A lone tryptophan sits in a loop among the residues that form the binding site on this target, a GvpL/GvpF family gas vesicle protein from Actinomycetospora.

The target's sequence: MSDALSYVYAVGRDLGDADLEGLAGAGVGEGDPRLVVAGGLQAVVGDVPREEFEALSLDDRLEDLGWLAATARAHHHVVDTIGSRRTIAPLSLATVYFDDDRVRTLLTDGAAAFTAVLDRLEGRAEWGVKVSMRSGGGREQPGTERPKTGAEYLRSRRQALREGDQAVARAEADAEEIDEAVRALAVASRRHRPQEQSLTGRSERMVLNGAYLVDAGAAGQLTSLVGSWSEHPRVRVELTGPWVPYSFAALEGTS

The starting 64-residue minibinder: VSILNLPVDDDEDEPYSPEPAAQSRRLRKKLAKGHISYIELLDLLPDAEVDAREYERRLAEENQ

The predicted pose of the binder on its target:
Amino acid sequence: MSDALSYVYAVGRDLGDADLEGLAGAGVGEGDPRLVVAGGLQAVVGDVPREEFEALSLDDRLEDLGWLAATARAHHHVVDTIGSRRTIAPLSLATVYFDDDRVRTLLTDGAAAFTAVLDRLEGRAEWGVKVSMRSGGGREQPGTERPKTGAEYLRSRRQALREGDQAVARAEADAEEIDEAVRALAVASRRHRPQEQSLTGRSERMVLNGAYLVDAGAAGQLTSLVGSWSEHPRVRVELTGPWVPYSFAALEGTS
Amino acid sequence: VSILNLPVDDDEDEPYSPEPAAQSRRLRKKLAKGHISYIELLDLLPDAEVDAREYERRLAEENQ
Repeated sequence: MSDALSYVYAVGRDLGDADLEGLAGAGVGEGDPRLVVAGGLQAVVGDVPREEFEALSLDDRLEDLGWLAATARAHHHVVDTIGSRRTIAPLSLATVYFDDDRVRTLLTDGAAAFTAVLDRLEGRAEWGVKVSMRSGGGREQPGTERPKTGAEYLRSRRQALREGDQAVARAEADAEEIDEAVRALAVASRRHRPQEQSLTGRSERMVLNGAYLVDAGAAGQLTSLVGSWSEHPRVRVELTGPWVPYSFAALEGTS
Repeated sequence: VSILNLPVDDDEDEPYSPEPAAQSRRLRKKLAKGHISYIELLDLLPDAEVDAREYERRLAEENQ
């Protein structure tokens, strides 16, 4: 048994050593990224220590937030570098095989599925669209408050809750309109959960968290669409990208 | 083995915890379930400065 496992970053076609330029010393393990070829496809692979990446050890490593952060960024750096040069199907973080022969089997057994994914991703990029409710909307309180009875206090509180619910409903409707318009430009889409404030530290409530696979030629239309919402009084729209299409590279996934 | 070797349990919304290990599990679970994208994972993970301070803290604890 070798002391290394084969860590797989991505699958592509027509990849050559020139596509790996600048990646010496990069990646998750100490081994430089390299190509494993089979089935008319190439896997971008790096050697990682078996002691660190075998199932039991990997579970412990994944509990380490700092290790996870460094690993995820190293994985992304390799994928982003090659993806800027060639269409690739990025694989999930921490995809490891016992050796290169198992990677060759992955490629040959999955050749049709990988080819279908690569065809779907060709000439396309992933974009993120996030929609949040604006804070500080122009709702003003009445002037000086008189002392409230208990009943007046409870009625006032109930009305504020109803108004808050209506504001959320309006922002959600805006988000549905935006999602529908972006989906009309996109080849595929995936709606993630709106991020919670406890996860992000943001003060504004998120009502849309969408990922969209968009032709390179439609990027201008997407930017213009999002820009048309920049002054909207109820919502803030954030556009991120272009990215290598992680959300659209799953072999079993469809949008 | 599967594309993702992350633990999966039935608890859809794990309670918030500030502990780094709990945050790692929460983020990996959300990624595996498709609740966040990979790019979102990168944005939510601590940056290099935070990683270095956290690593130094753990190292100091282990050397007690």

All structures and binding effects here come from computation rather than measurement. The binder's first helix lies against target Leu62, Glu63 and Leu65, while its second reaches Ala72, Arg73 and that tryptophan, Trp243. Every swap is made in the binder, and each variant is compared with the template, the best design so far.

What happens when L45D and P46V are made together in the second helix? The predicted loss is large, with no reliable placement of the binder. Leu45 rested on target Leu68 and Ala69, Pro46 on Leu65 and Ala69, and both backbones hydrogen-bonded to Arg73. Aspartate probably suits this greasy patch poorly, though the swaps' effects cannot be separated.

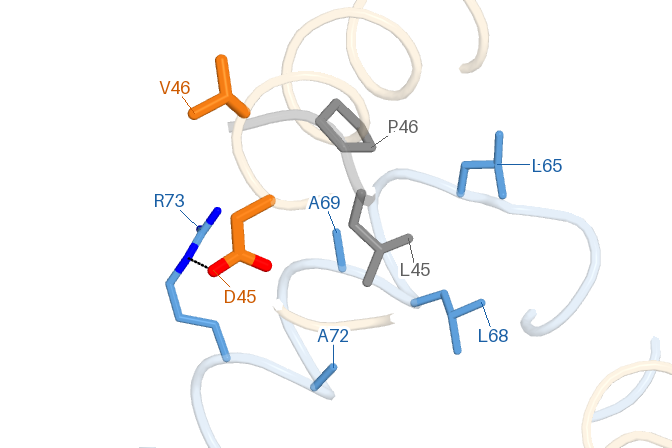
L45D and P46V near target Leu65, Leu68, Ala69 and Arg73, with old side chains gray, new ones orange and target residues blue. Here and below, any dashes link polar atoms that lie close in one sampled model; a bond that most other predictions lack is treated as absent in the text.

Does D13E, in a loop, make a difference? Predicted binding stays about level. The swap lengthens the side chain and keeps its charge, and neither version holds a lasting contact with the target.

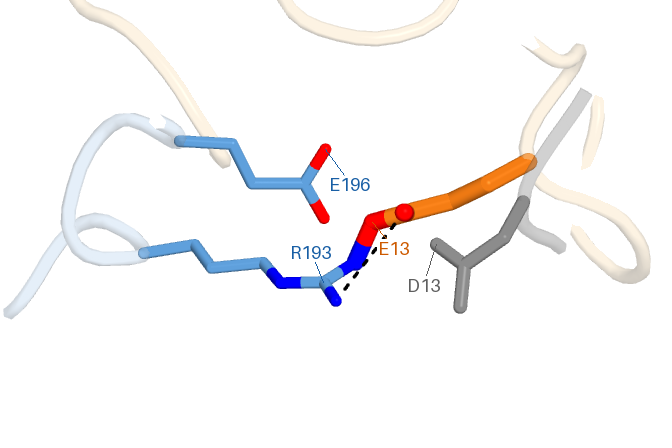
D13E with target Arg193 and Glu196.

How does S24A fare in the first helix? The prediction hardly moves. Alanine still touches target Glu63 and Leu65 but lacks the hydroxyl that bonded to Leu62's backbone. Binder Arg28 also lets go of Glu63 and Leu68, so these links appear dispensable.

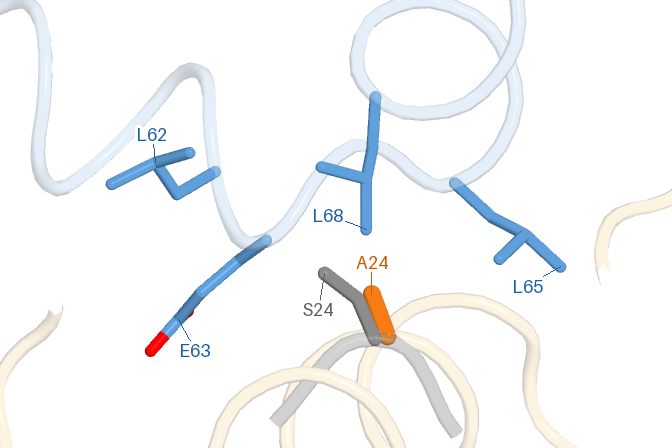
S24A with target Leu62, Glu63, Leu65 and Leu68.

What about P20E with R28I, also in that helix? Together they are predicted to be neutral. Glu20 meets target Leu65 as proline did. Ile28 keeps arginine's contacts with Leu62 and Leu68, without the backbone hydrogen bond or the salt bridge to Glu63. The binder shifts, and new contacts with target Asp64 and His75 may compensate.

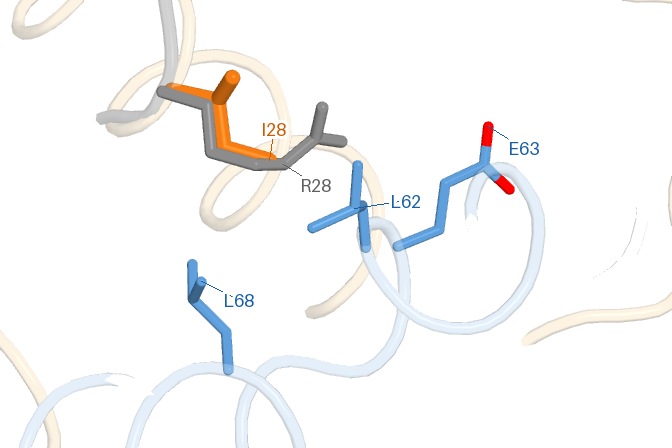
R28I with target Leu62, Glu63 and Leu68.

Where do L44Y and L45I leave the design? About where it was, the model says. Tyr44 trades target Leu199 and Thr200 for Gln195, while Ile45 keeps Ala69 but loses Leu68 and the backbone bond to Arg73. In the shifted pose, the binder's N-terminus hydrogen-bonds to target Leu93 and Val96, perhaps offsetting this.

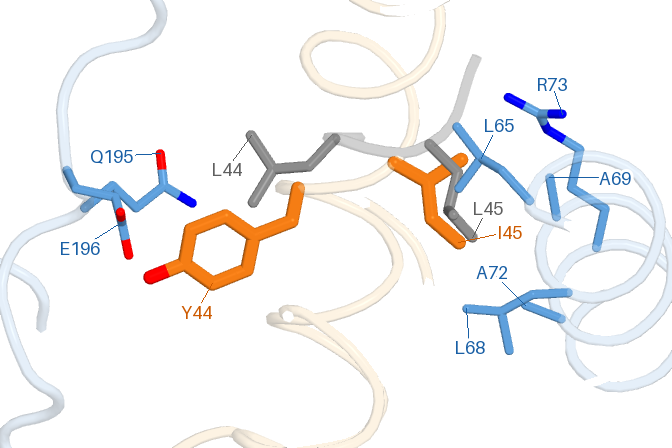
L44Y and L45I with target Leu68, Ala69, Arg73 and Gln195.

What does G34Q do in the loop between the helices? It brings a large predicted loss, and the model cannot dock the variant with confidence. Gly34's backbone hydrogen-bonded to target His192. Glycine can adopt backbone angles that other residues resist, which this turn may require.

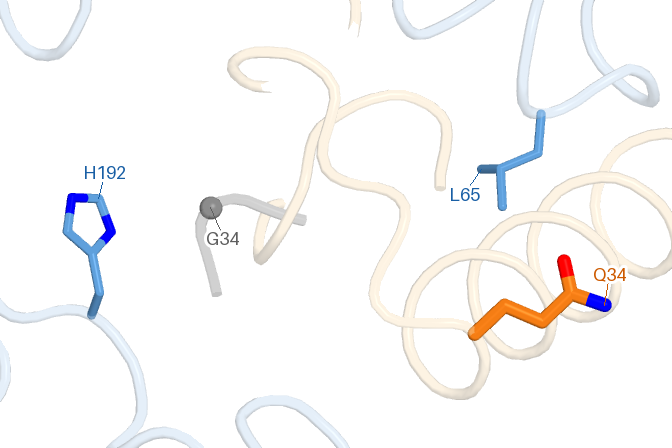
G34Q, laid onto the earlier pose, with target Leu65 and His192.

How does the second helix respond to I39F? With a predicted loss, and an uncertain pose. Ile39 nestled against target Trp243 and Tyr246. Phenylalanine is also hydrophobic, but its rigid ring may be too bulky for that space.

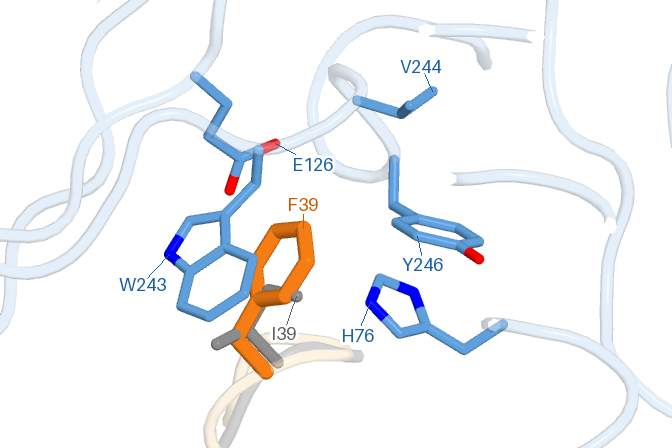
I39F with target His76, Trp243 and Tyr246.

What comes of K30L in the first helix? A predicted gain, making this variant the template. Both side chains touch target Leu199, so no new contact explains it. Plausibly, an uncharged leucine is a better neighbor for that hydrophobic residue.

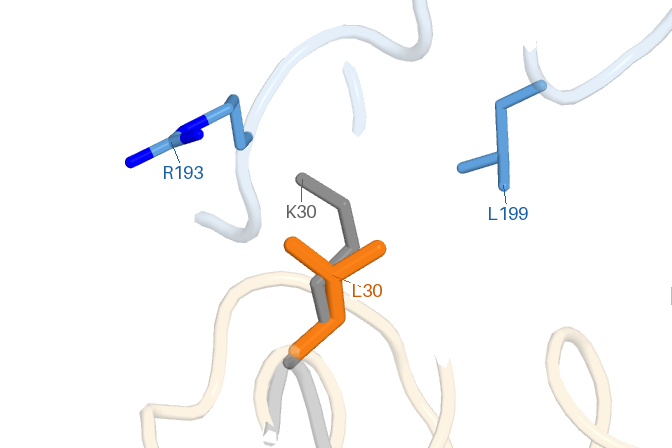
K30L with target Arg193 and Leu199.

Does Y38F, in the second helix, change anything? Predicted binding is essentially unchanged, so tyrosine stays. Losing the hydroxyl removes a hydrogen bond to the backbone of target Ala72, but the ring still meets Ala72 and Tyr246 and adds His75. The ring seems to be the useful part.

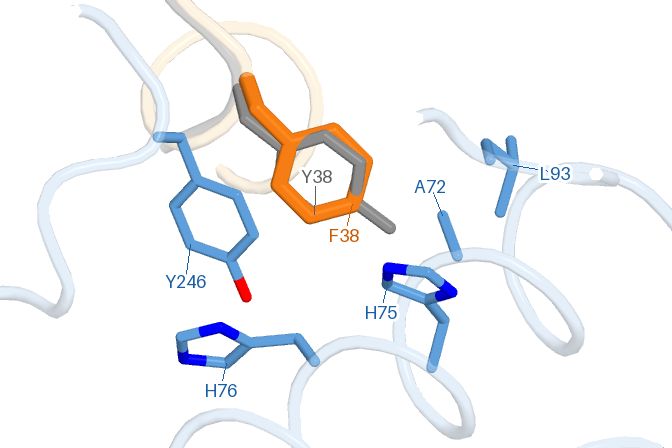
Y38F with target Ala72, His75 and Tyr246.

What follows from pairing R28Y with H35R? The model predicts a heavy loss and finds no dependable arrangement. Arg28 engaged target Leu62, Glu63 and Leu68, and the loop residue His35 held Arg193 through backbone and side chain. Tyrosine may crowd the helix, or the new arginine may repel Arg193; neither swap is tested alone.

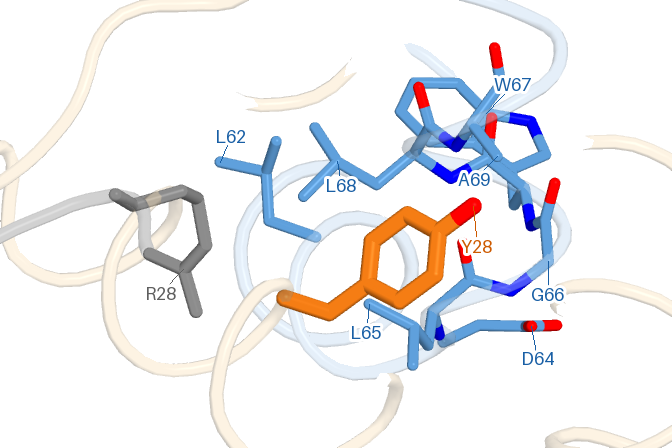
R28Y, laid onto the earlier pose, with target Leu62, Leu65 and Leu68.

And D13S with A48W? The pair gives a predicted loss. In the current template Asp13 forms a salt bridge with target Arg193, which neutral serine cannot replace. Ala48, in the second helix, only grazed Arg73, and tryptophan finds no stable partner. The missing bridge is a plausible cause, but either swap could contribute.

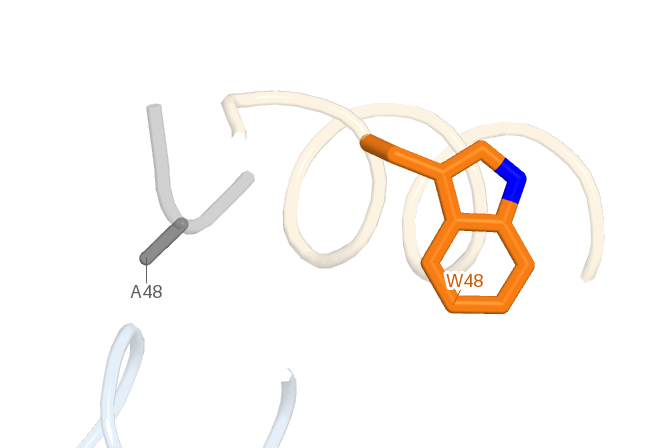
A48W, with the old binder laid onto the new pose and no target residue near enough to draw.

What is the effect of R25K in the first helix? Predicted binding suffers a steep loss. Arg25 lay against target Glu63 and formed a salt bridge with it, whereas lysine makes no persistent contact. Binder Arg28 loses its bridge too, but earlier variants tolerated that. This suggests position 25 needs arginine's reach and forked tip as well as its charge.

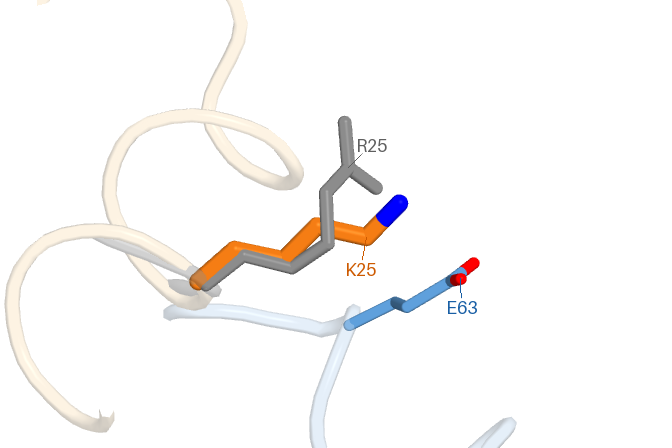
R25K with target Glu63.

How does L44P turn out? It causes a large predicted loss, leaving no trustworthy pose. Leu44 touched target Leu199 and Thr200, contacts that the tyrosine variant gave up without a net cost. The likelier trouble is that proline, lacking a backbone NH, distorts the second helix.

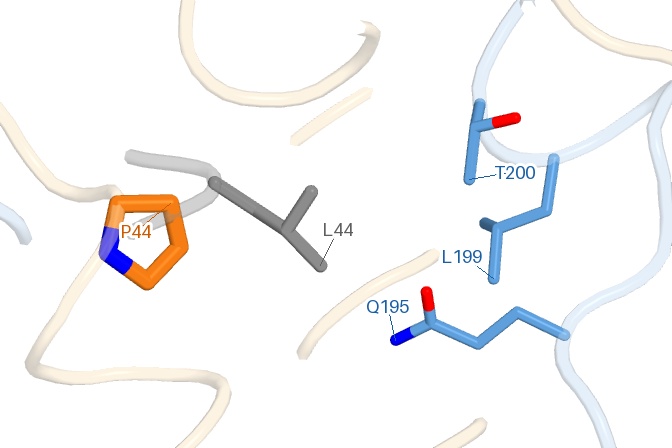
L44P with target Gln195, Leu199 and Thr200.

What does E40W bring to the same helix? Neither gain nor loss is predicted. Glu40's salt bridge to target Lys130 and hydrogen bond to Asn209 give way to tryptophan leaning on Lys130 and Met206. The pose shifts, loosening the first helix's contacts while the binder's N-terminus joins target Leu93 and Ala94, so the changes may cancel.

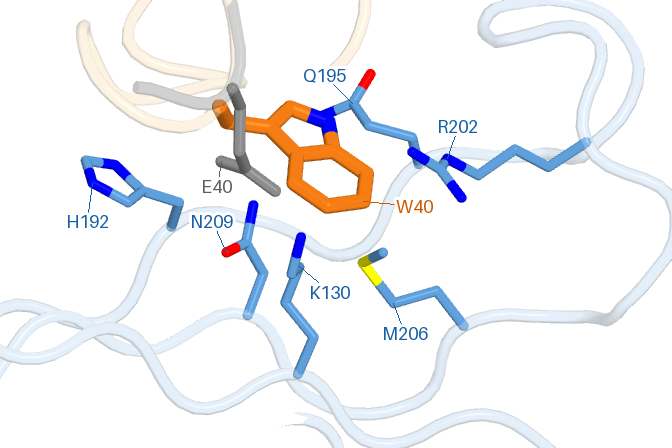
E40W with target Lys130, Met206 and Asn209.

Does the loop swap E19D matter? It yields a predicted gain and is carried into the template. Neither acid steadily touches the target, so local contacts offer no explanation. Elsewhere, binder Glu49 gains a salt bridge to target Arg73 and Tyr38 reaches Leu93, while Pro20 leaves Leu65 and Leu45 leaves Leu68. The effect may be indirect.

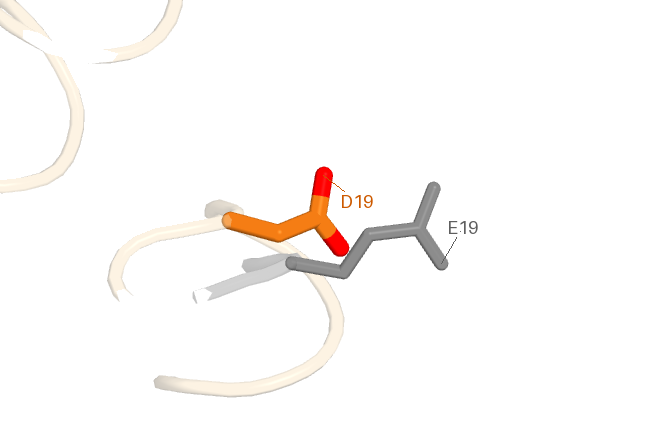
E19D, with no target residue near enough to draw.

What do L41F and P46A do to the second helix? The result is a predicted gain, and both are kept. Leu41 merely brushed target Ala72 and Leu93; phenylalanine settles against both and Leu68. Pro46 only skimmed Arg73, and alanine makes no regular contact. Binder Pro20 and Leu45 regain their partners, though Tyr38 leaves Leu93 and Ile39 leaves Tyr246. Fuller hydrophobic packing, a steadier helix or both could be responsible.

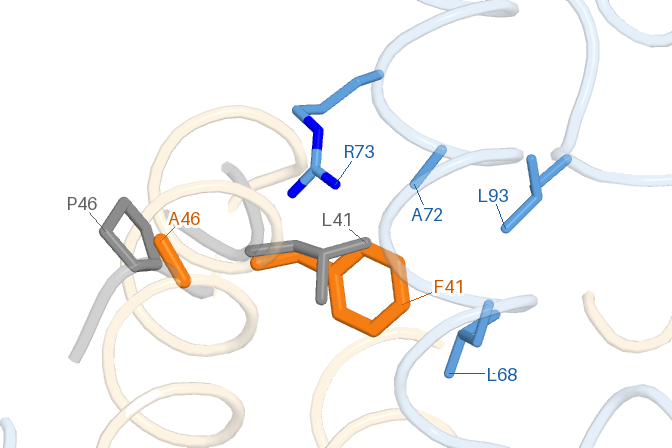
L41F and P46A with target Leu68, Ala72, Arg73 and Leu93.

This variant is the best overall. Carrying E19D, K30L, L41F and P46A, it shows a large predicted gain over the start and a confidently modelled interface.

Its sequence: VSILNLPVDDDEDEPYSPDPAAQSRRLRKLLAKGHISYIEFLDLLADAEVDAREYERRLAEENQ

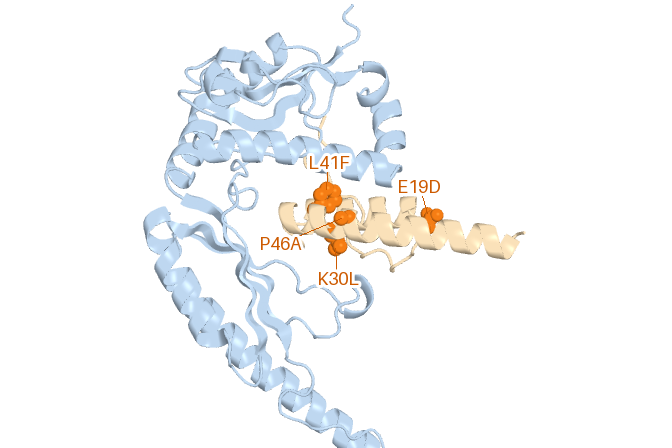
The final complex, with the target pale blue, the binder pale orange and side chains that differ from the start as orange spheres.

For this target, the predictions favor a hydrophobic face on the binder's second helix: aromatic rings at 38 and 41 around target Ala72, isoleucine at 39 against Trp243, and aliphatic side chains at 42 and 45 along the stretch from Leu68 to His76. Around that face, they favor arginine at 25 for target Glu63, glycine at 34 and histidine at 35 for His192 and Arg193, and probably acids at 13 and 49 for Arg193 and Arg73. Aspartate at 19 and leucine at 30 are preferred too, though neither holds a steady contact in the final model. The polar side-chain bonds at 24, 28, 38 and 40 appear negotiable.

The predictions argue against lysine at 25, glutamine at 34, phenylalanine at 39 and proline at 44. Judging only from paired swaps, they also counsel caution with a charge at 45, tyrosine at 28, arginine at 35, serine at 13, valine at 46 and tryptophan at 48.